Target: hydrogenase maturation factor HypA, from Bacteria.

Target sequence: MHELPVTESILTIALRYAEREHATSISDLYLVIGDLSSIVDESVQFYWDIISRDTIAEGATLHFERTPMQMVCFDCGKTYRPEPGTLSCPGCGSTIVQVAGGEDFRLEAITVEKDENTEKANEAAPSVDGVIEET

Starting binder, the first reference: QREIDFDYEWEEGGNGRAVAIIYEYEYDGETRRPIRAHIPLRRSFTEEDKEEFERRVEELRRRRRRRRQ

Here is the predicted structure of the unmutated complex.
Amino acid sequence: MHELPVTESILTIALRYAEREHATSISDLYLVIGDLSSIVDESVQFYWDIISRDTIAEGATLHFERTPMQMVCFDCGKTYRPEPGTLSCPGCGSTIVQVAGGEDFRLEAITVEKDENTEKANEAAPSVDGVIEET
Amino acid sequence: QREIDFDYEWEEGGNGRAVAIIYEYEYDGETRRPIRAHIPLRRSFTEEDKEEFERRVEELRRRRRRRRQ
């Protein structure tokens, strides 16, 4: 699986949320990576350093969280974490099983920096919902 | 030296569930301004998630009151 398209998607989503918050930069991104995703932190970091350049996400810290593999049994419906060496259902012994978790690669949260120089512009009524047309 | 405080704002998600954004503020005398926001991209909170989140916020507020200088 190519990490570039998913890293591009992460950037697009992060920029959209940061823009809605009128952020001046993105400082942190929190990524969830399933054990089965075949995604390597190093590869994501490599592409991130390239595609985030000249955006407000440049230089942001990526935080990687791993999630375990999960299976579902189609015979009994149990969801389980397989033991090393076997994928069979521990409840009924079936081999009619499928991956049910651990394939994720997603953006869980971001931390953004807001305004560094908006001291007095917002002193009045900070009513930002649904208005704001900037020039 | 800057003082940092935490607050949050509940925002309704597209499916009618709340999403909490956590803001950090900087105080400059009597005026506060947001300097950082933590934006979860989850589209919904369960009631359990909301209770846990509110408990954490309350703990942070208690610690801030104790360390008041």
């Amino acid at each position: 699986m190519h990490e570039l398209p998913v890293t591009e998607s992460i950037l697009t989503i992060a920029l959209r949320y940061a823009e809605r918050e009128h952020a001046t930069s993105i400082s942190d991104l929190y990524l969830v990576i399933g054990d089965l995703s075949s995604i390597v932190d190093e590869s994501v970091q490599f592409y991130w350093d390239i595609i985030s350049r000249d955006t407000i996400a440049e230089g942001a810290t990526l935080h990687f969280e791993r999630t375990p593999m999960q299976m579902v049994c189609f015979d009994c419906g149990k969801t389980y974490r397989p033991e090393p060496g076997t994928l069979s259902c521990p409840g009924c012994g079936s081999t009619i099983v499928q991956v049910a978790g651990g394939e994720d690669f997603r953006l869980e949260a971001i931390t953004v920096e807001k305004d560094e120089n908006t001291e007095k512009a917002n002193e009045a009524a900070p009513s930002v919902d649904g208005v704001i047309e900037e020039t | 030296q800057r003082e940092i405080d935490f607050d949050y704002e509940w925002e309704e998600g597209g499916n009618g569930r709340a999403v909490a954004i956590i803001y950090e503020y900087e105080y400059d005398g009597e005026t506060r301004r947001p300097i950082r926001a933590h934006i979860p991209l989850r589209r919904s909170f369960t009631e359990e998630d909301k209770e846990e989140f509110e408990r954490r916020v309350e703990e942070l507020r208690r610690r801030r009151r104790r360390r008041r200088q």

Every structure and every effect on binding described here was computed, the effects coming from a structure prediction model's scoring of the interface; nothing was measured.

Trial 1 carried one substitution, R36H, on the binder's third strand. In the reference, R36 formed a salt bridge with target E113 and packed against T111 and E113. The model suggests that R36H leaves affinity for the target lower than before, so the reference stayed as it was. H36 was not placed with confidence, so its new contacts cannot be read. A likely reason is charge: histidine is mostly neutral at ordinary pH and would answer the acidic E113 less well than arginine.

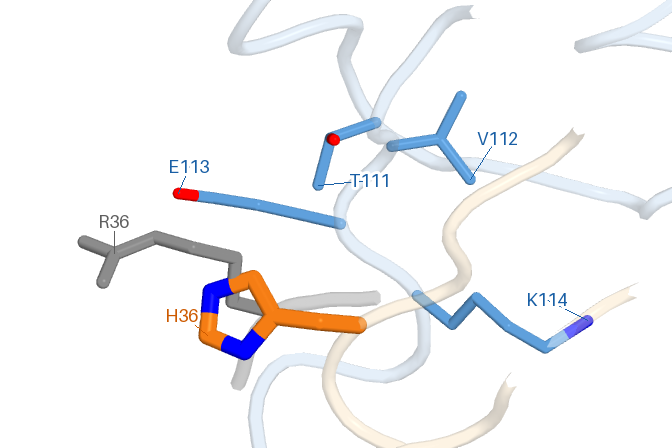
Close-up of R36H, with the old side chain in gray, the new one in orange and target residues T111, V112, E113 and K114 in blue. Throughout, dashed lines are the polar contacts of just the one model drawn; the text goes by what most predictions agree on, which may be fewer bonds.

Trial 2 carried P40F, also on the third strand. P40 made only marginal contact with target E108 and A109. Predicted affinity class for P40F: greatly improved. The variant became the new reference. F40 packed against A109, and the binder settled into a somewhat different pose: V19 and I39 now packed on target Y17, and H38 moved its packing from Y30 to T111, while I39 lost E21 and L41 lost A109. The larger, hydrophobic phenylalanine probably buries more surface than proline did, although the shift in pose may account for part of the gain.

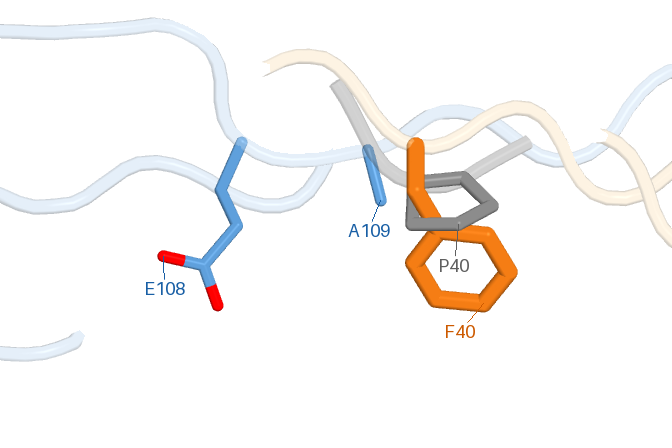
Close-up of P40F, with target residues E108 and A109.

Trial 3 combined V19L, on the second strand, with R68E, on the helix. V19 packed on target Y17; R68 had no steady contact with the target. Predicted consequence of V19L/R68E: essentially preserved binding. The reference was kept. L19 packed on Y17 just as valine had, and E68 still touched nothing steadily. Valine and leucine are both hydrophobic and close in size, which probably explains why so little changed.

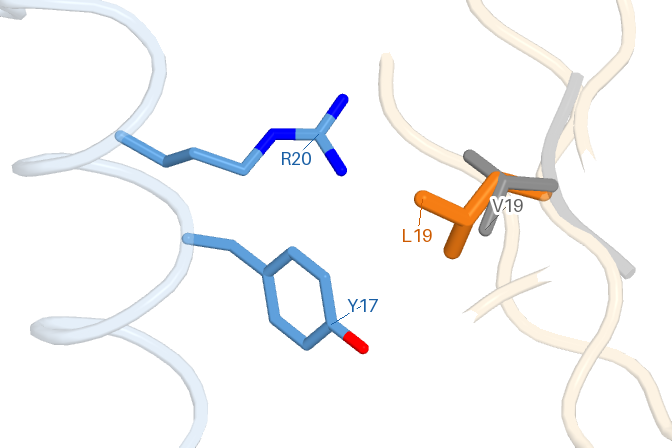
Close-up of V19L, with the old binder laid onto the new pose and target residues Y17 and R20.

Trial 4 combined E11R, on the first strand, with R32L and R42K, on the third. E11 formed a salt bridge with target R20, R32 had no steady contact, and the side chain of R42 hydrogen-bonded to the backbone of E108 and packed on that residue. With E11R/R32L/R42K applied, binding to the target is presumably reduced, and the reference was retained. R11 paired with target E21 instead of R20, L32 remained without contact, and K42 lost its hold on E108. Y23 also stopped packing on E21. Reversing the charge at position 11 gave up the pairing with R20, a plausible part of the loss, but the three substitutions cannot be separated.

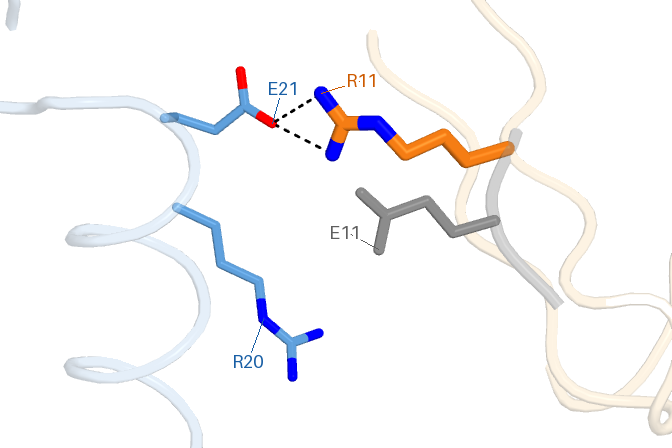
Close-up of E11R, with target residues R20 and E21.

Trial 5 combined R17K, on the second strand, with R32Y and P34Y, on the third. The binder's R17 lay at the margin of target Y17, R32 had no steady contact, and P34 packed on K114. R17K/R32Y/P34Y vs. the reference (predicted binding): a large advantage to the reference, which was kept. None of the three new side chains was placed with confidence, so the contacts do not show which substitution did the damage, or how.

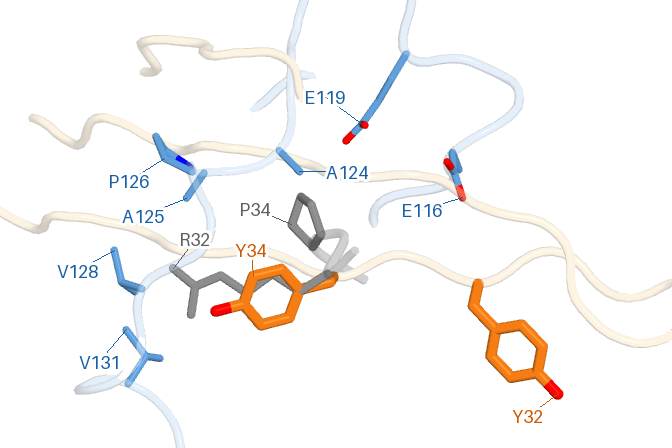
Close-up of P34Y and R32Y, with the variant laid onto the earlier design's pose and target residues E116, E119, A124, A125, P126, V128 and V131.

Trial 6 combined R33M, R36E and L41I, all on the third strand. R33 had no steady contact. R36 held its salt bridge with target E113 and packed on T111 and E113. L41 packed on Y17 and L107 and shared a backbone-to-backbone hydrogen bond with E108. The model suggests that R33M/R36E/L41I leaves affinity lower than before; the reference stood. M33 made no steady contact, and I41 kept all the contacts of leucine. E36, however, sat close to E113 with the same negative charge. That repulsion, in place of a salt bridge, is the likeliest cause, though the trial does not isolate it.

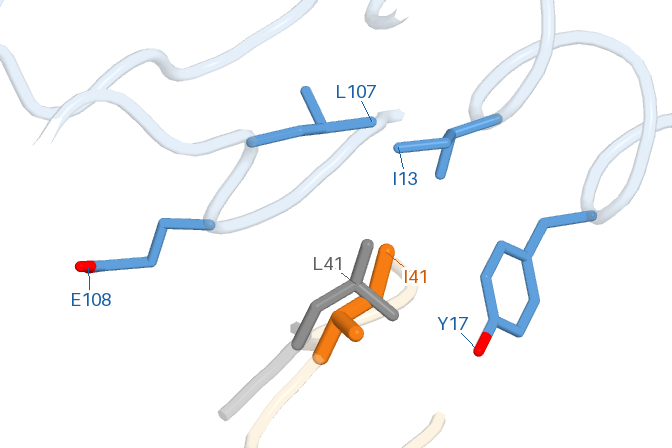
Close-up of L41I, with target residues I13, Y17, L107 and E108.

Trial 7 combined D5V, on the first strand, with A37S, on the third. D5 had no steady contact; A37 met the target only through a backbone-to-backbone hydrogen bond with V112. Predicted affinity class for D5V/A37S: improved. This variant became the new reference. S37 kept the bond to V112, added hydrogen bonds to E21 and K114, and packed on E21. V5 just reached D129. In exchange, Y23 lost its hydrogen bond to E21 and its packing there, and P34 lost its packing on K114. Serine's small polar side chain probably suits this charged spot better than alanine, but the share owed to D5V is unknown.

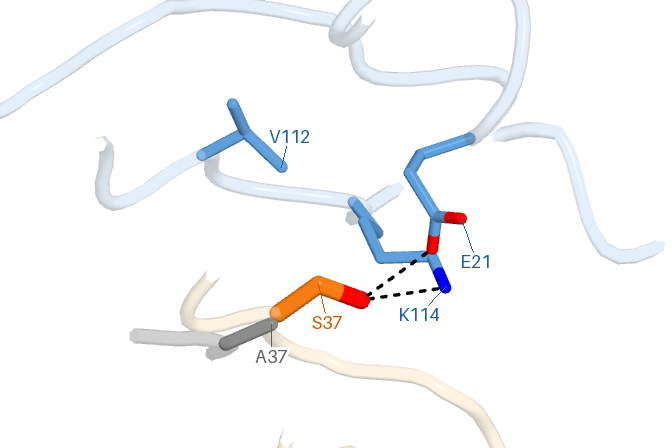
Close-up of A37S, with target residues E21, V112 and K114.

Trial 8 combined Y23R, on the second strand, with R64Y, on the helix. Y23 now had only slight contact with target E21 and K114, and R64 had none that was steady. Predicted consequence of Y23R/R64Y: severely weakened binding. The reference was kept. R23 formed a salt bridge with E21 but also came close to K114, which carries the same positive charge, while Y64 touched nothing steadily. Repulsion from K114 may have outweighed the new pairing, yet the contacts alone do not fully explain so large a drop.

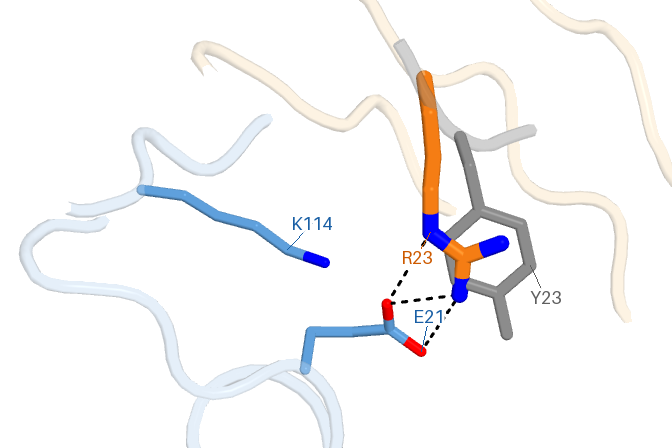
Close-up of Y23R, with target residues E21 and K114.

Trial 9 carried L41Y alone, on the third strand. L41 packed on target Y17 and L107 and kept its backbone-to-backbone hydrogen bond with E108. With L41Y applied, binding to the target is presumably much reduced, and the reference remained in place. Y41 nevertheless touched more of the target than leucine had, packing on I13, Y17, L107, A109 and I110 with the backbone bond intact. The listed contacts therefore do not explain the loss; the bulkier side chain may fit only at a cost elsewhere, since the pose shifted.

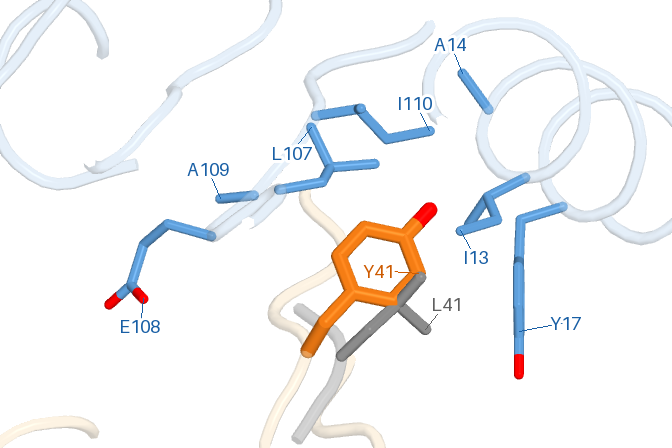
Close-up of L41Y, with the old binder laid onto the new pose and target residues I13, A14, Y17, L107, E108, A109 and I110.

Trial 10 combined G13E, on the first strand, with H38E and L41P, on the third. G13 had no steady contact. H38 hydrogen-bonded to target T111 and packed on it, and L41 held Y17, L107 and the backbone of E108. G13E/H38E/L41P vs. the reference (predicted binding): roughly a tie, so the reference was not replaced. E13 formed a salt bridge with R20, and hydrogen-bonded to and packed on Y17; I21 gained packing on E21. Against that, E38 kept only faint contact with I110 and T111, and P41 retained only Y17. The gains and losses may have cancelled.

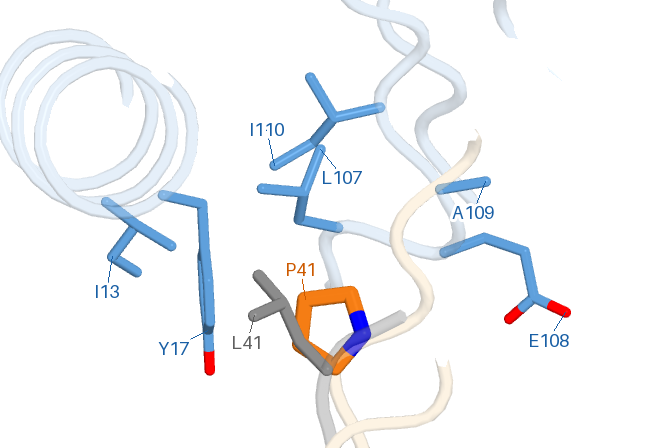
Close-up of L41P, with target residues I13, Y17, L107, E108, A109 and I110.

Trial 11 carried E11D alone, on the first strand. E11 formed a salt bridge with target R20. The model suggests that E11D leaves affinity for the target lower than before, and the reference was kept. D11 had only slight contact with R20. Aspartate carries the same charge on a shorter side chain, so insufficient reach is the probable reason.

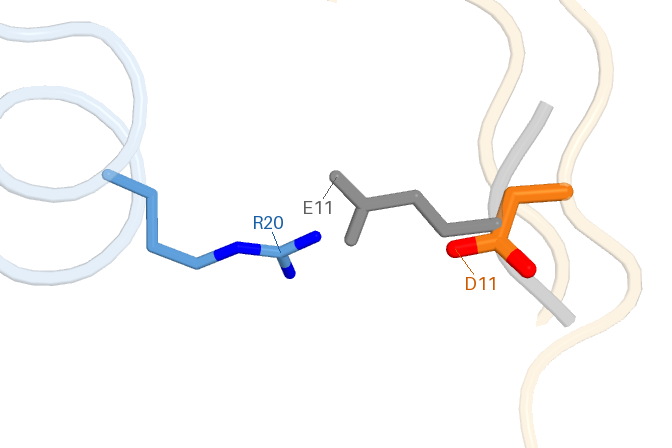
Close-up of E11D, with target residue R20.

Trial 12 combined G13E, on the first strand, A20G, on the second, and L41P, on the third. Neither G13 nor A20 had steady contact; L41 packed on target Y17 and L107 and shared the backbone bond with E108. Predicted affinity class for G13E/A20G/L41P: improved. The variant became the new reference. E13 hydrogen-bonded to Y17 and formed a salt bridge with R20, and E9 gained a salt bridge with R20 as well. I21 packed on E21, G20 touched nothing steadily, and P41 kept its packing but lost the backbone bond. Added negative charge around R20 is a plausible source of the gain, though no single substitution can be credited.

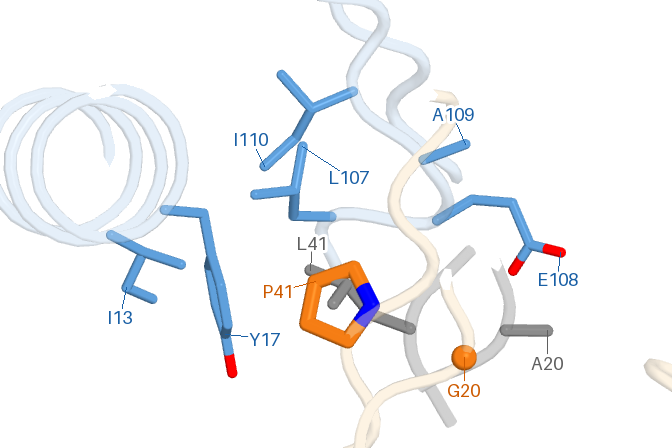
Close-up of L41P and A20G, with target residues I13, Y17, L107, E108, A109 and I110.

Trial 13 combined I35R, S37D and I39L, all on the third strand. I35 and I39 shared backbone-to-backbone hydrogen bonds with target K114 and I110, and I39 also packed on Y17, I110 and V112. S37 bonded to E21, K114 and the backbone of V112, and packed on E21. Predicted consequence of I35R/S37D/I39L: drastically weakened binding. The reference stood. No new side chain was placed with confidence. Arginine near K114 and aspartate near E21 would each bring like charges together, a possible cause that the trial cannot confirm.

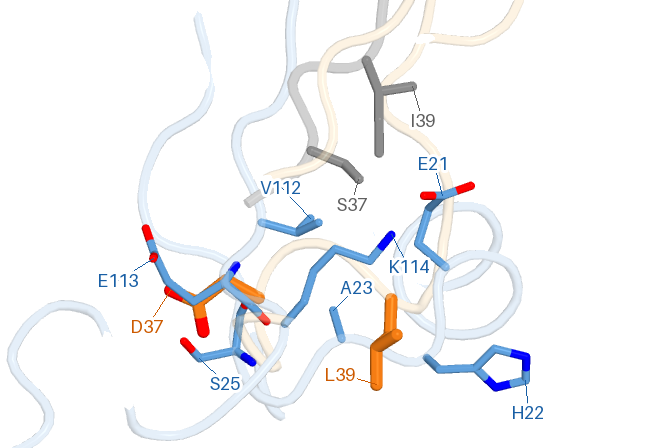
Close-up of I39L and S37D, with the variant laid onto the earlier design's pose and target residues E21, H22, A23, S25, V112, E113 and K114.

Trial 14 carried E9I alone, on the first strand. E9 formed a salt bridge with target R20. With E9I applied, binding to the target is presumably maintained at about the same level, and the reference was kept. I9 had only slight contact with R20, so the salt bridge was gone. E11 and E13 also paired with R20 in the reference, which may be why the loss of a third acid cost so little.

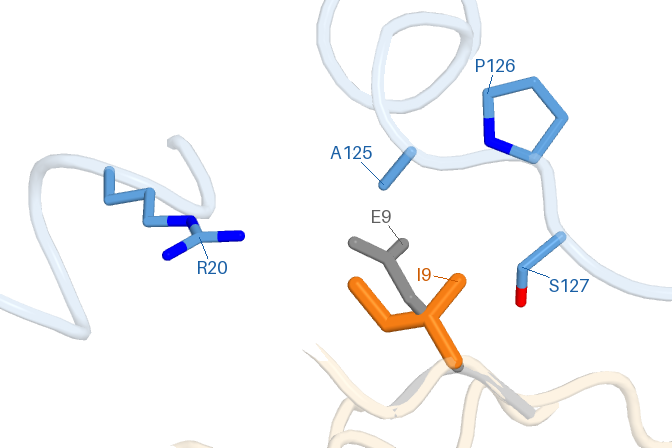
Close-up of E9I, with the old binder laid onto the new pose and target residues R20, A125, P126 and S127.

Trial 15 combined E11D, on the first strand, with H38L, on the third. E11 formed its salt bridge with target R20; H38 hydrogen-bonded to T111 and packed on it. E11D/H38L vs. the reference (predicted binding): a large advantage to the reference, which was retained. Neither new residue was placed with confidence. Leucine cannot offer a side-chain hydrogen bond to T111, and aspartate is shorter than glutamate; either could contribute.

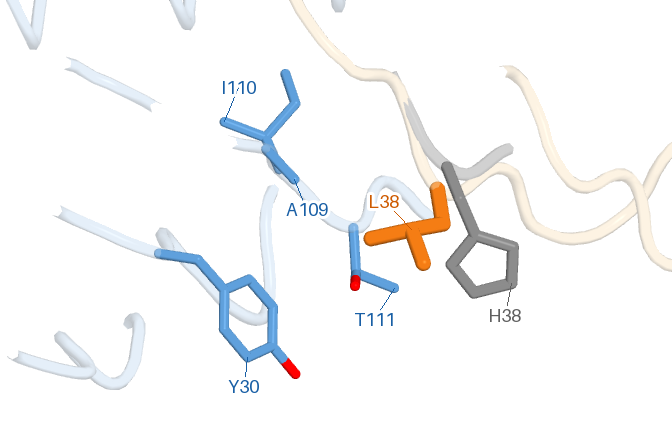
Close-up of H38L, with target residues Y30, A109, I110 and T111.

Trial 16 combined E9M, on the first strand, with R36F, on the third. E9 formed a salt bridge with target R20, while R36 formed one with E113 and packed on T111 and E113. The model suggests that E9M/R36F leaves affinity far lower than before, so the reference was unchanged. Neither new side chain was placed with confidence. Phenylalanine has no charge to offer E113, a likely contributor, but the two substitutions were not separated.

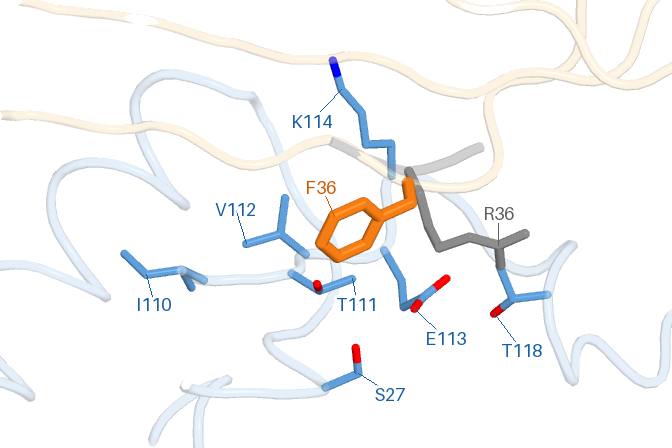
Close-up of R36F, with the variant laid onto the earlier design's pose and target residues S27, I110, T111, V112, E113, K114 and T118.

The best design overall was the variant from trial 12, which differs from the start by D5V, G13E, A20G, A37S, P40F and L41P. It is predicted to bind far better than the starting binder.

Final binder: QREIVFDYEWEEEGNGRAVGIIYEYEYDGETRRPIRSHIFPRRSFTEEDKEEFERRVEELRRRRRRRRQ

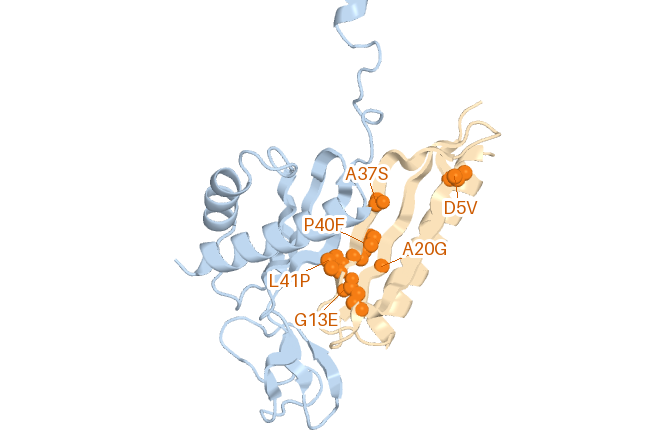
The whole final complex, with the target in pale blue, the binder in pale orange and the side chains that differ from the start as orange spheres.

Taken together, the predictions favor a binder whose third strand lies along the target strand from L107 to E113, held by backbone hydrogen bonds from I35, S37 and I39. Position 36 should be arginine, facing E113: histidine alone was predicted to be worse, and glutamate and phenylalanine appeared only in weakened combinations. Position 37 favors a small polar residue; serine arrived with a predicted gain, whereas aspartate came in a combination that failed badly. Position 40 favors a large hydrophobic side chain against A109, the clearest single gain. Position 38 seems best left as histidine beside T111, though its replacements were never tested alone.

Around target R20, the predictions favor acids on the first strand. E11 matters most clearly, and even the shorter aspartate was predicted to cost binding. E13 came with gains in contact, but always alongside other substitutions, and E9 appears replaceable. Near target Y17, valine or leucine at position 19 seems equally suitable. Position 41 accepted proline within two combinations, whereas tyrosine alone was strongly disfavored.

What to avoid, on these predictions, is like charge against the target: acids facing E113 and, more tentatively, bases near K114. A longer list of contacts is also no guarantee, as L41Y showed.